Side-chain replacements in a nanobody against Sarumanvirus GTP pyrophosphokinase

An arginine on a helical face of Sarumanvirus GTP pyrophosphokinase is the landmark of this site, with acidic residues to one side and a hydrophobic patch to the other. The structures here are models, so every effect on binding is a prediction and none is a measurement.

Target, possibly a single domain of the protein: MKIILDAIAFANEKHAGQVRRGSGDPYITHTLAVSYIVAAYKKSKKLPELLVAAILHDILEDTDTTFEELVARFGPLVASLVLELTNDEVQIKVLGKLAYQQNKVRGLSSYGLVLKLADRLHNVSDQPTLKMISDTEDLMATLVRQRKLSKTHKALVAAILKECQAQKDRICGVTHSVMTQHLTQR

Starting nanobody: QVQLVESGGGLVQAGGSLRLSCTASGYNFIVLYMAWYRQAPGKERELVAAISLSGRTDYADSVKGRFTISRDNTKNTVSLQMDSLKPEDTAVYYCNAEVFSLDSAEYEVFWGQGTQVTVSS

A model of the two together, with the target as the first chain:
């Protein structure tokens, strides 16, 4: 779809020179990875718009792009989803990051939550800290306890929790029994 | 299917200590929260303490400073260290686990069968 290719080109231009913390890879690799995760988990007539929103999910936060520009270029659904995913730094300062994120995931639209979970899955798979892992576990626990979830949401939560466990095992050196049990059960 | 196995209850004199333990066993699951509830004769079941997967804790006001909840995530075991026990702590103590099944991608809640704690004056 042309709208997806246009989004990739736009993101590549706007994120030019930005890199991932840790790996140093171009930032666009993160947004593309998030779009691939969305494509792997979500079936929808709006999938093109969801993929565009995934590619652009940090554009308001990390670039000079405006909400009005997103509406004009990619339409109101994409712009609205990107806005949902953009952090409110004032509220983060007031609440702390974990509490802020817990409040956010309770209130995101169904599509917004798919995008948020896909973003989280990539982040915990890509050189996470122990703090990011523990915060992610708390976030997933809040989500499953306090909100009705779609089949796609539940699948992403499962993937995130599996990844958190694998990453803790790698960092803490407890891999053989958990990895063997997981493999023999699949 | 997740099963909860409790241990550590018993009879103790006031001022004494007990340590309760609960282990969640089963296939391909993550324990998101573990908690202890208690129910005294003629009273409703009440939360005593809870601990999240990341280690955040919550305590009933009546036990703060006396009870300590902890968990070992590699064994899926939660423990409740109960110090400075009082006769009013006498109750059946129930382990509770909030679990996410990785196979079904479902959230479920499980209860232990309970263990008696009796604090004599």
């Amino acid at each position: 779809m042309k709208i997806i290719l246009d989004a990739i080109a736009f993101a590549n231009e706007k994120h030019a020179g930005q890199v991932r913390r840790g790996s140093g890879d171009p930032y666009i690799t993160h947004t593309l990875a998030v779009s691939y995760i969305v494509a792997a988990y979500k079936k929808s007539k709006k999938l093109p718009e969801l993929l565009v929103a995934a590619i652009l999910h940090d554009i308001l936060e990390d670039t000079d792009t405006t909400f009005e520009e997103l509406v004009a270029r990619f339409g109101p659904l994409v712009a609205s989803l990107v806005l949902e995913l953009t952090n409110d730094e004032v509220q983060i300062k007031v609440l702390g990051k974990l509490a802020y994120q817990q409040n956010k995931v309770r209130g995101l639209s169904s599509y917004g939550l798919v995008l948020k979970l896909a973003d989280r899955l990539h982040n915990v798979s890509d050189q996470p800290t122990l703090k990011m892992i523990s915060d992610t576990e708390d976030l997933m626990a809040t989500l499953v306890r306090q909100r009705k979830l779609s089949k796609t949401h539940k699948a992403l939560v499962a993937a995130i929790l599996k990844e958190c466990q694998a990453q803790k095992d790698r960092i803490c050196g407890v891999t053989h029994s958990v990895m063997t049990q997981h493999l023999t059960q699949r | 299917q997740v099963q909860l196995v409790e241990s550590g209850g018993g009879l103790v004199q006031a001022g004494g200590s007990l340590r309760l333990s609960c282990t969640a066993s089963g296939y391909n699951f993550i324990v998101l929260y573990m908690a202890w509830y208690r129910q005294a004769p003629g009273k409703e079941r009440e939360l005593v303490a809870a601990i999240s997967l990341s280690g955040r804790t919550d305590y009933a006001d009546s036990v703060k400073g006396r009870f300590t909840i902890s968990r070992d995530n590699t064994k899926n075991t939660v423990s409740l260290q109960m110090d400075s026990l009082k006769p009013e702590d006498t109750a059946v103590y129930y382990c509770n686990a909030e679990v996410f099944s990785l196979d079904s991608a479902e959230y479920e809640v499980f209860w232990g069968q309970g263990t008696q704690v009796t604090v004599s004056s």

Numbering is sequential along each chain and follows no antibody scheme. The landmark is target R145, initially met by binder Y33, E98 and Y107. CDR2 faces target S134, E137 and D138, while CDR3 covers target V144, V157, A158 and L161 and reaches K154. All replacements are in the binder, and each mutant is built on and compared with the current lead, beginning with the starting nanobody.

1. G26L/S52R/S54L is predicted to be very damaging. In the current lead, both serines hydrogen-bond to target D138, S54 also touches target S134, and G26 makes no lasting contact. The mutant cannot be placed reliably on the target. Losing two small hydroxyl groups beside a carboxylate is a plausible cause, though the three effects cannot be separated.

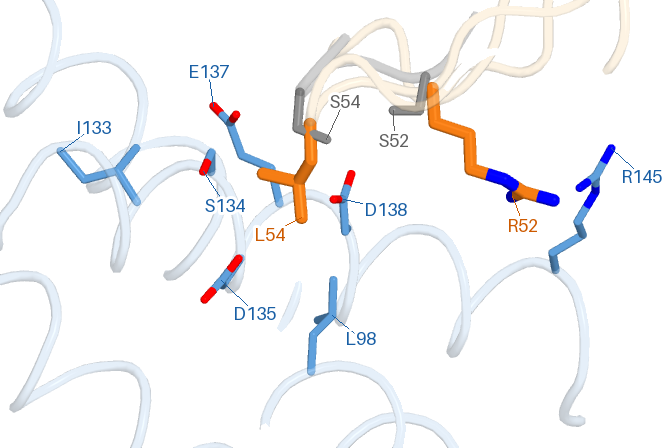
S54L and S52R, overlaid on the earlier design's pose near target S134, D138 and R145, with old side chains gray, new ones orange and target residues blue. Each close-up shows one of several predicted models, with close polar atoms joined by dashes; some don't hold up in repeat predictions, and the text doesn't count them.

2. Y27K/S52W/S54N is expected to reduce affinity sharply. Y27 has no regular target partner, but the two serines that bond to target D138 are replaced again, and no dependable binding mode emerges. Asparagine can donate hydrogen bonds, so reach or crowding from the tryptophan may be the difficulty.

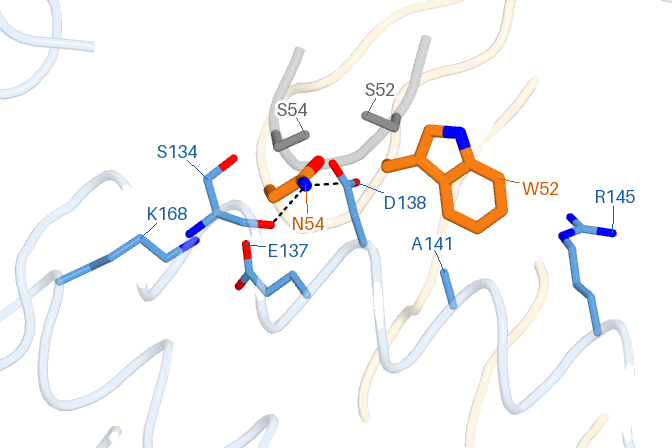
S54N and S52W beside target S134, E137, D138 and R145.

3. A105L is predicted to be beneficial and joins the current lead. Both alanine and leucine rest against target K154. A lysine has a long hydrocarbon stem beneath its charge, and the larger leucine probably covers more of it.

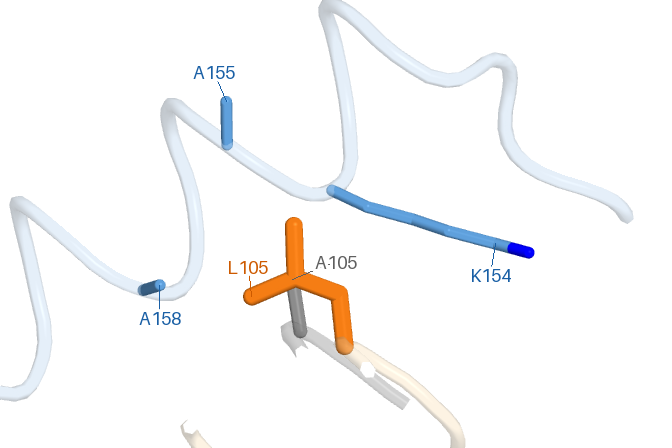
A105L with target K154, A155 and A158.

4. For Y33P, the prediction is strongly deleterious. The tyrosine lies against target A141 and R145, whereas the proline mutant has no trustworthy docked model. Proline removes both the ring and a backbone NH, so the cost may come from lost packing, a distorted end of CDR1, or both.

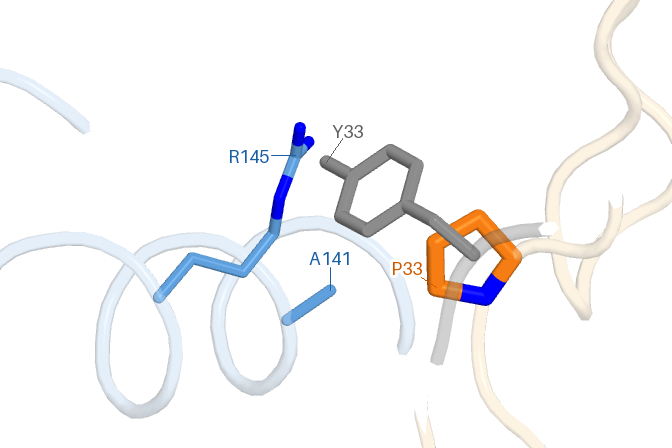
Y33P with target A141 and R145.

5. I30V is predicted to be neutral, and the current lead keeps isoleucine. Either side chain touches target L161, which suggests that the extra carbon of isoleucine contributes little.

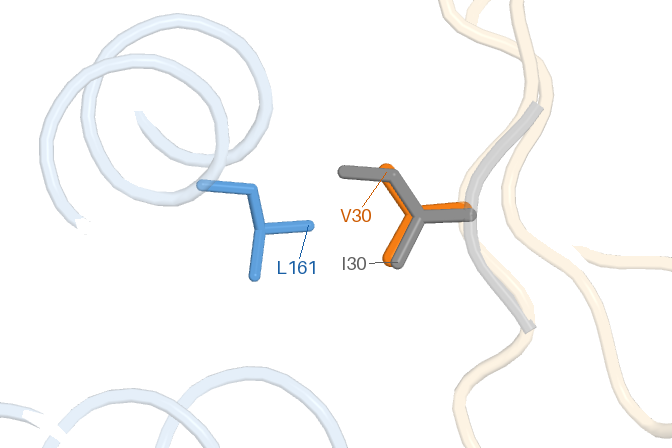
I30V next to target L161.

6. F100M is predicted to be tolerated, without gain, and is not carried forward. Phenylalanine sits on target V144, V157 and A158, while methionine contacts target K154 and L161 instead. A flexible hydrophobic chain seems able to find comparable packing on this patch.

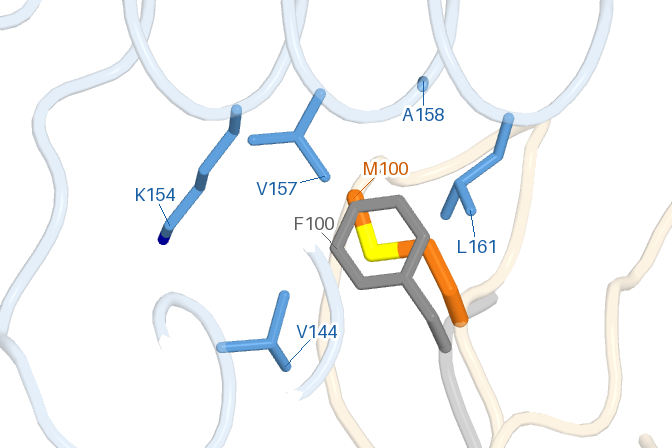
F100M among target V144, K154, V157, A158 and L161.

7. A large drop in affinity is expected from L32Y/S54P/Y107N. In the current lead, L32 packs against target A141 and V144, S54 bonds to target D138, and Y107 lies on target V144 and R145. All three CDRs change at once and the mutant's placement is uncertain, so no single replacement can be blamed.

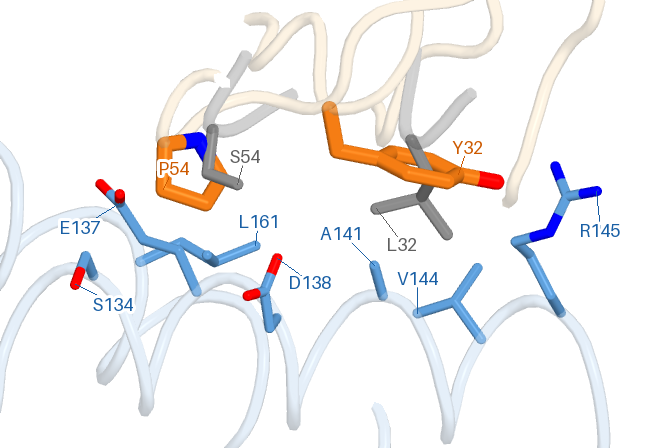
S54P and L32Y near target S134, D138, A141 and V144.

8. R56Y/L102S/Y107D is predicted to be highly deleterious. R56 forms salt bridges with target D135 and D138, L102 touches target A158 and K162, and Y107 covers target V144 and R145. The mutant yields no convincing complex. It gives up a complementary charge and two hydrophobic side chains, and any of these losses could matter.

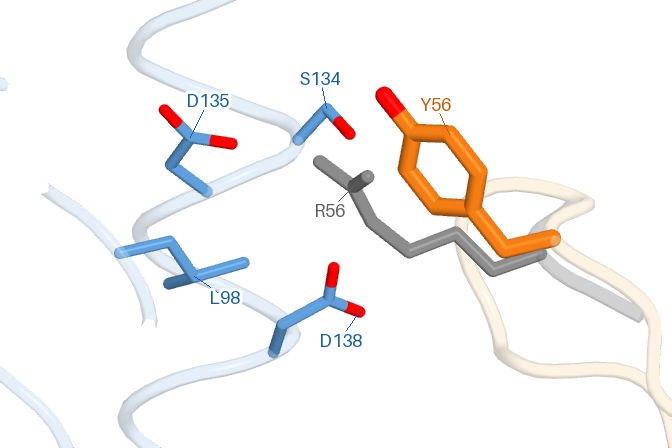
R56Y, overlaid on the earlier design's pose, near target S134, D135 and D138.

9. Y107N alone is predicted to be severely damaging. Asparagine still touches target V144 but loses the packing against target R145. The likely lesson is that a broad aromatic face suits the arginine in a way a short amide cannot. This loss may also contribute to the results of mutants 7 and 8.

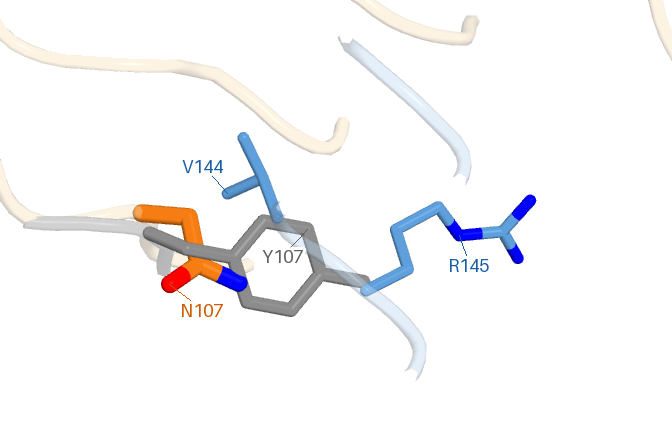
Y107N with target V144 and R145.

10. S54N/E98Q/Y107D is expected to reduce affinity greatly. It removes the serine that bonds to target D138, neutralizes the glutamate paired with target R145, and takes the ring off that same arginine. With no reliable model of the complex, the separate costs are unknown, but the new aspartate evidently does not rescue the combination.

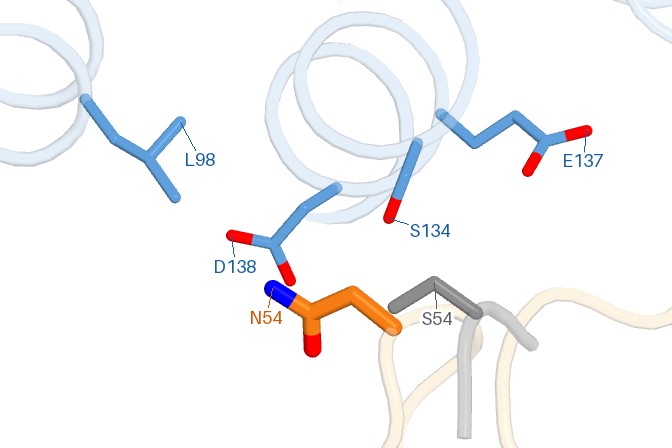
S54N near target L98, S134, E137 and D138.

11. F100Y/D103A/L105P is predicted to be advantageous, and all three replacements enter the current lead. Y100 keeps the phenylalanine's contacts with target V144, V157 and A158, and adds target L161 and a hydrogen bond to the backbone of target K154. P105 touches target A158 as well as K154. Position 103 has no consistent contact before or after, and binder I30 loses its packing on target L161. The new hydrogen bond and a stiffer loop are both reasonable explanations, but neither is tested alone.

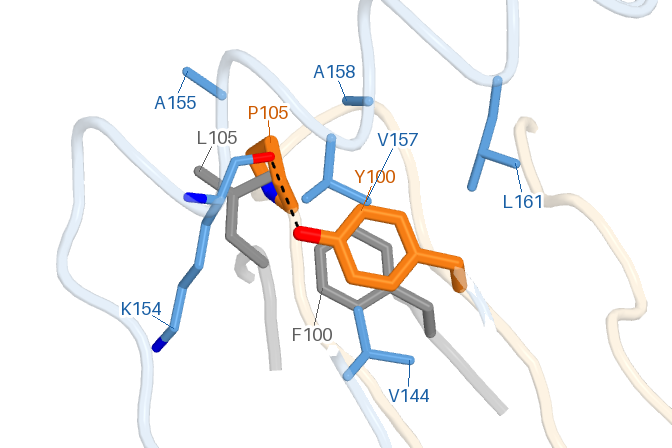
F100Y and L105P against target V144, K154, V157, A158 and L161.

12. F29I/S52E/E108Y is expected to enhance affinity, and this mutant becomes the current lead. S52, by now only grazing target D138, gives way to a glutamate that forms a salt bridge with target R145. Positions 29 and 108 make no persistent contact in either form. Elsewhere, binder P105 gains target A155, binder L32 and Y33 lose target A141, and Y33 no longer packs on target R145. A second carboxylate at the arginine is the most visible explanation, although the other two replacements may contribute.

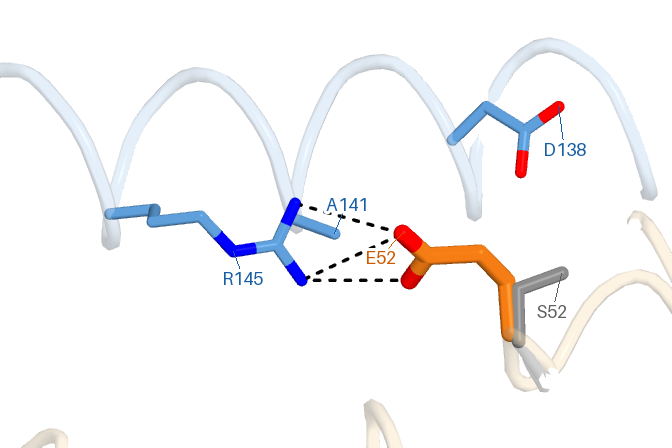
S52E with target D138, A141 and R145.

13. The combination I30P/Y33F/L102F is predicted to be very damaging. I30 only brushes target L161 and Q165, and proline loses even that. F33 packs against target R145, which the tyrosine hardly reaches, and F102 extends from target A158 to L161 and K162. These mostly added contacts do not explain the result, though proline might distort CDR1.

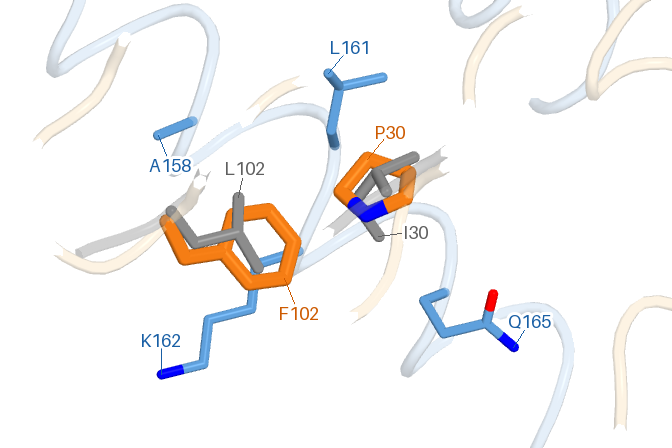
L102F and I30P near target A158, L161, K162 and Q165.

14. With Y100E, affinity is expected to fall steeply. The tyrosine covers target V144, V157, A158 and L161 and bonds to the backbone of target K154, while the glutamate mutant has no credible docked arrangement. Since phenylalanine, methionine and tyrosine are all accommodated here, the probable problem is a charge on a hydrophobic surface.

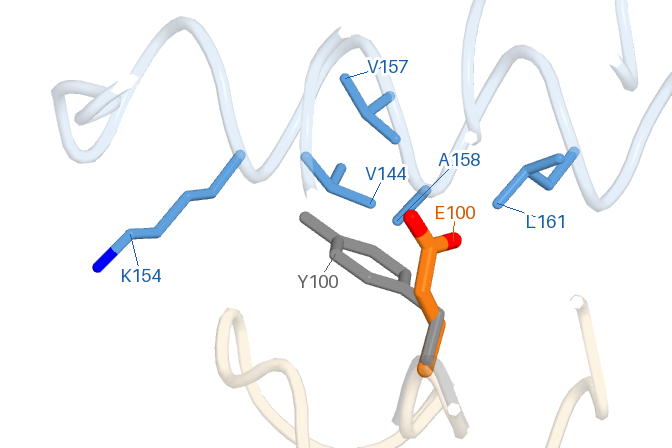
Y100E, overlaid on the earlier design's pose, among target V144, K154, V157, A158 and L161.

15. I30F is predicted to be strongly deleterious. Where isoleucine skims target L161 and Q165, phenylalanine packs against target E137 and L161. Binder L32 shifts from target L161 to A141 and V144, and binder Y33 regains target R145. Binder S54, however, loses both its contact with target S134 and its hydrogen bond to target D138. The ring appears to shift the interface at the expense of CDR2, which fits with the smaller valine being tolerated.

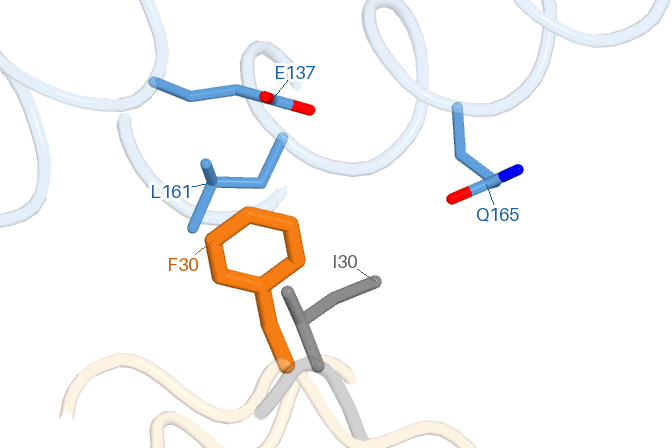
I30F with target E137, L161 and Q165.

The best design overall is mutant 12, which carries F29I/S52E/F100Y/D103A/A105P/E108Y relative to the start. It is predicted to bind far better than the starting nanobody, and its interface is modelled with confidence.

Final nanobody: QVQLVESGGGLVQAGGSLRLSCTASGYNIIVLYMAWYRQAPGKERELVAAIELSGRTDYADSVKGRFTISRDNTKNTVSLQMDSLKPEDTAVYYCNAEVYSLASPEYYVFWGQGTQVTVSS

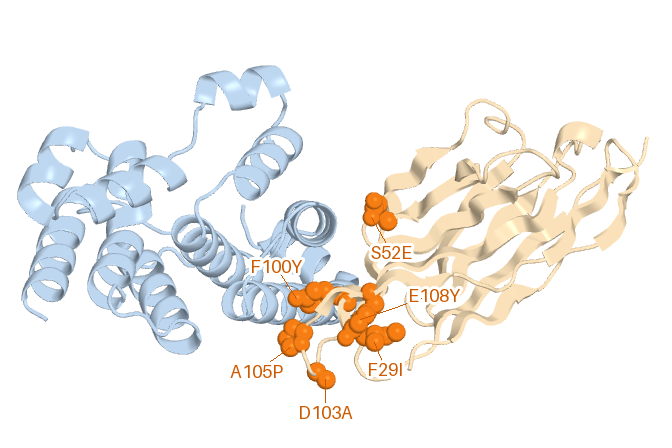
The whole final complex, with the target pale blue, the binder pale orange and side chains that differ from the start as orange spheres.

The predictions favor surrounding target R145 with an aromatic ring at binder position 107 and carboxylates at 52 and 98, with the ring the only one tested alone. The hydrophobic patch at target V144, V157, A158 and L161 suits a large uncharged side chain at binder 100, where tyrosine also reaches the backbone of target K154. The stem of that lysine favors leucine or proline at binder 105, while binder E106 pairs with its charge. At target D138, the best models keep binder S54 and R56, although neither is replaced on its own. Binder L32, L53 and L102 supply hydrophobic packing around the edges.

The predictions argue against a negative charge at binder 100, a short polar side chain at 107, proline at 33 and a bulky ring at 30, especially where added packing comes at the cost of the hydrogen bond to target D138.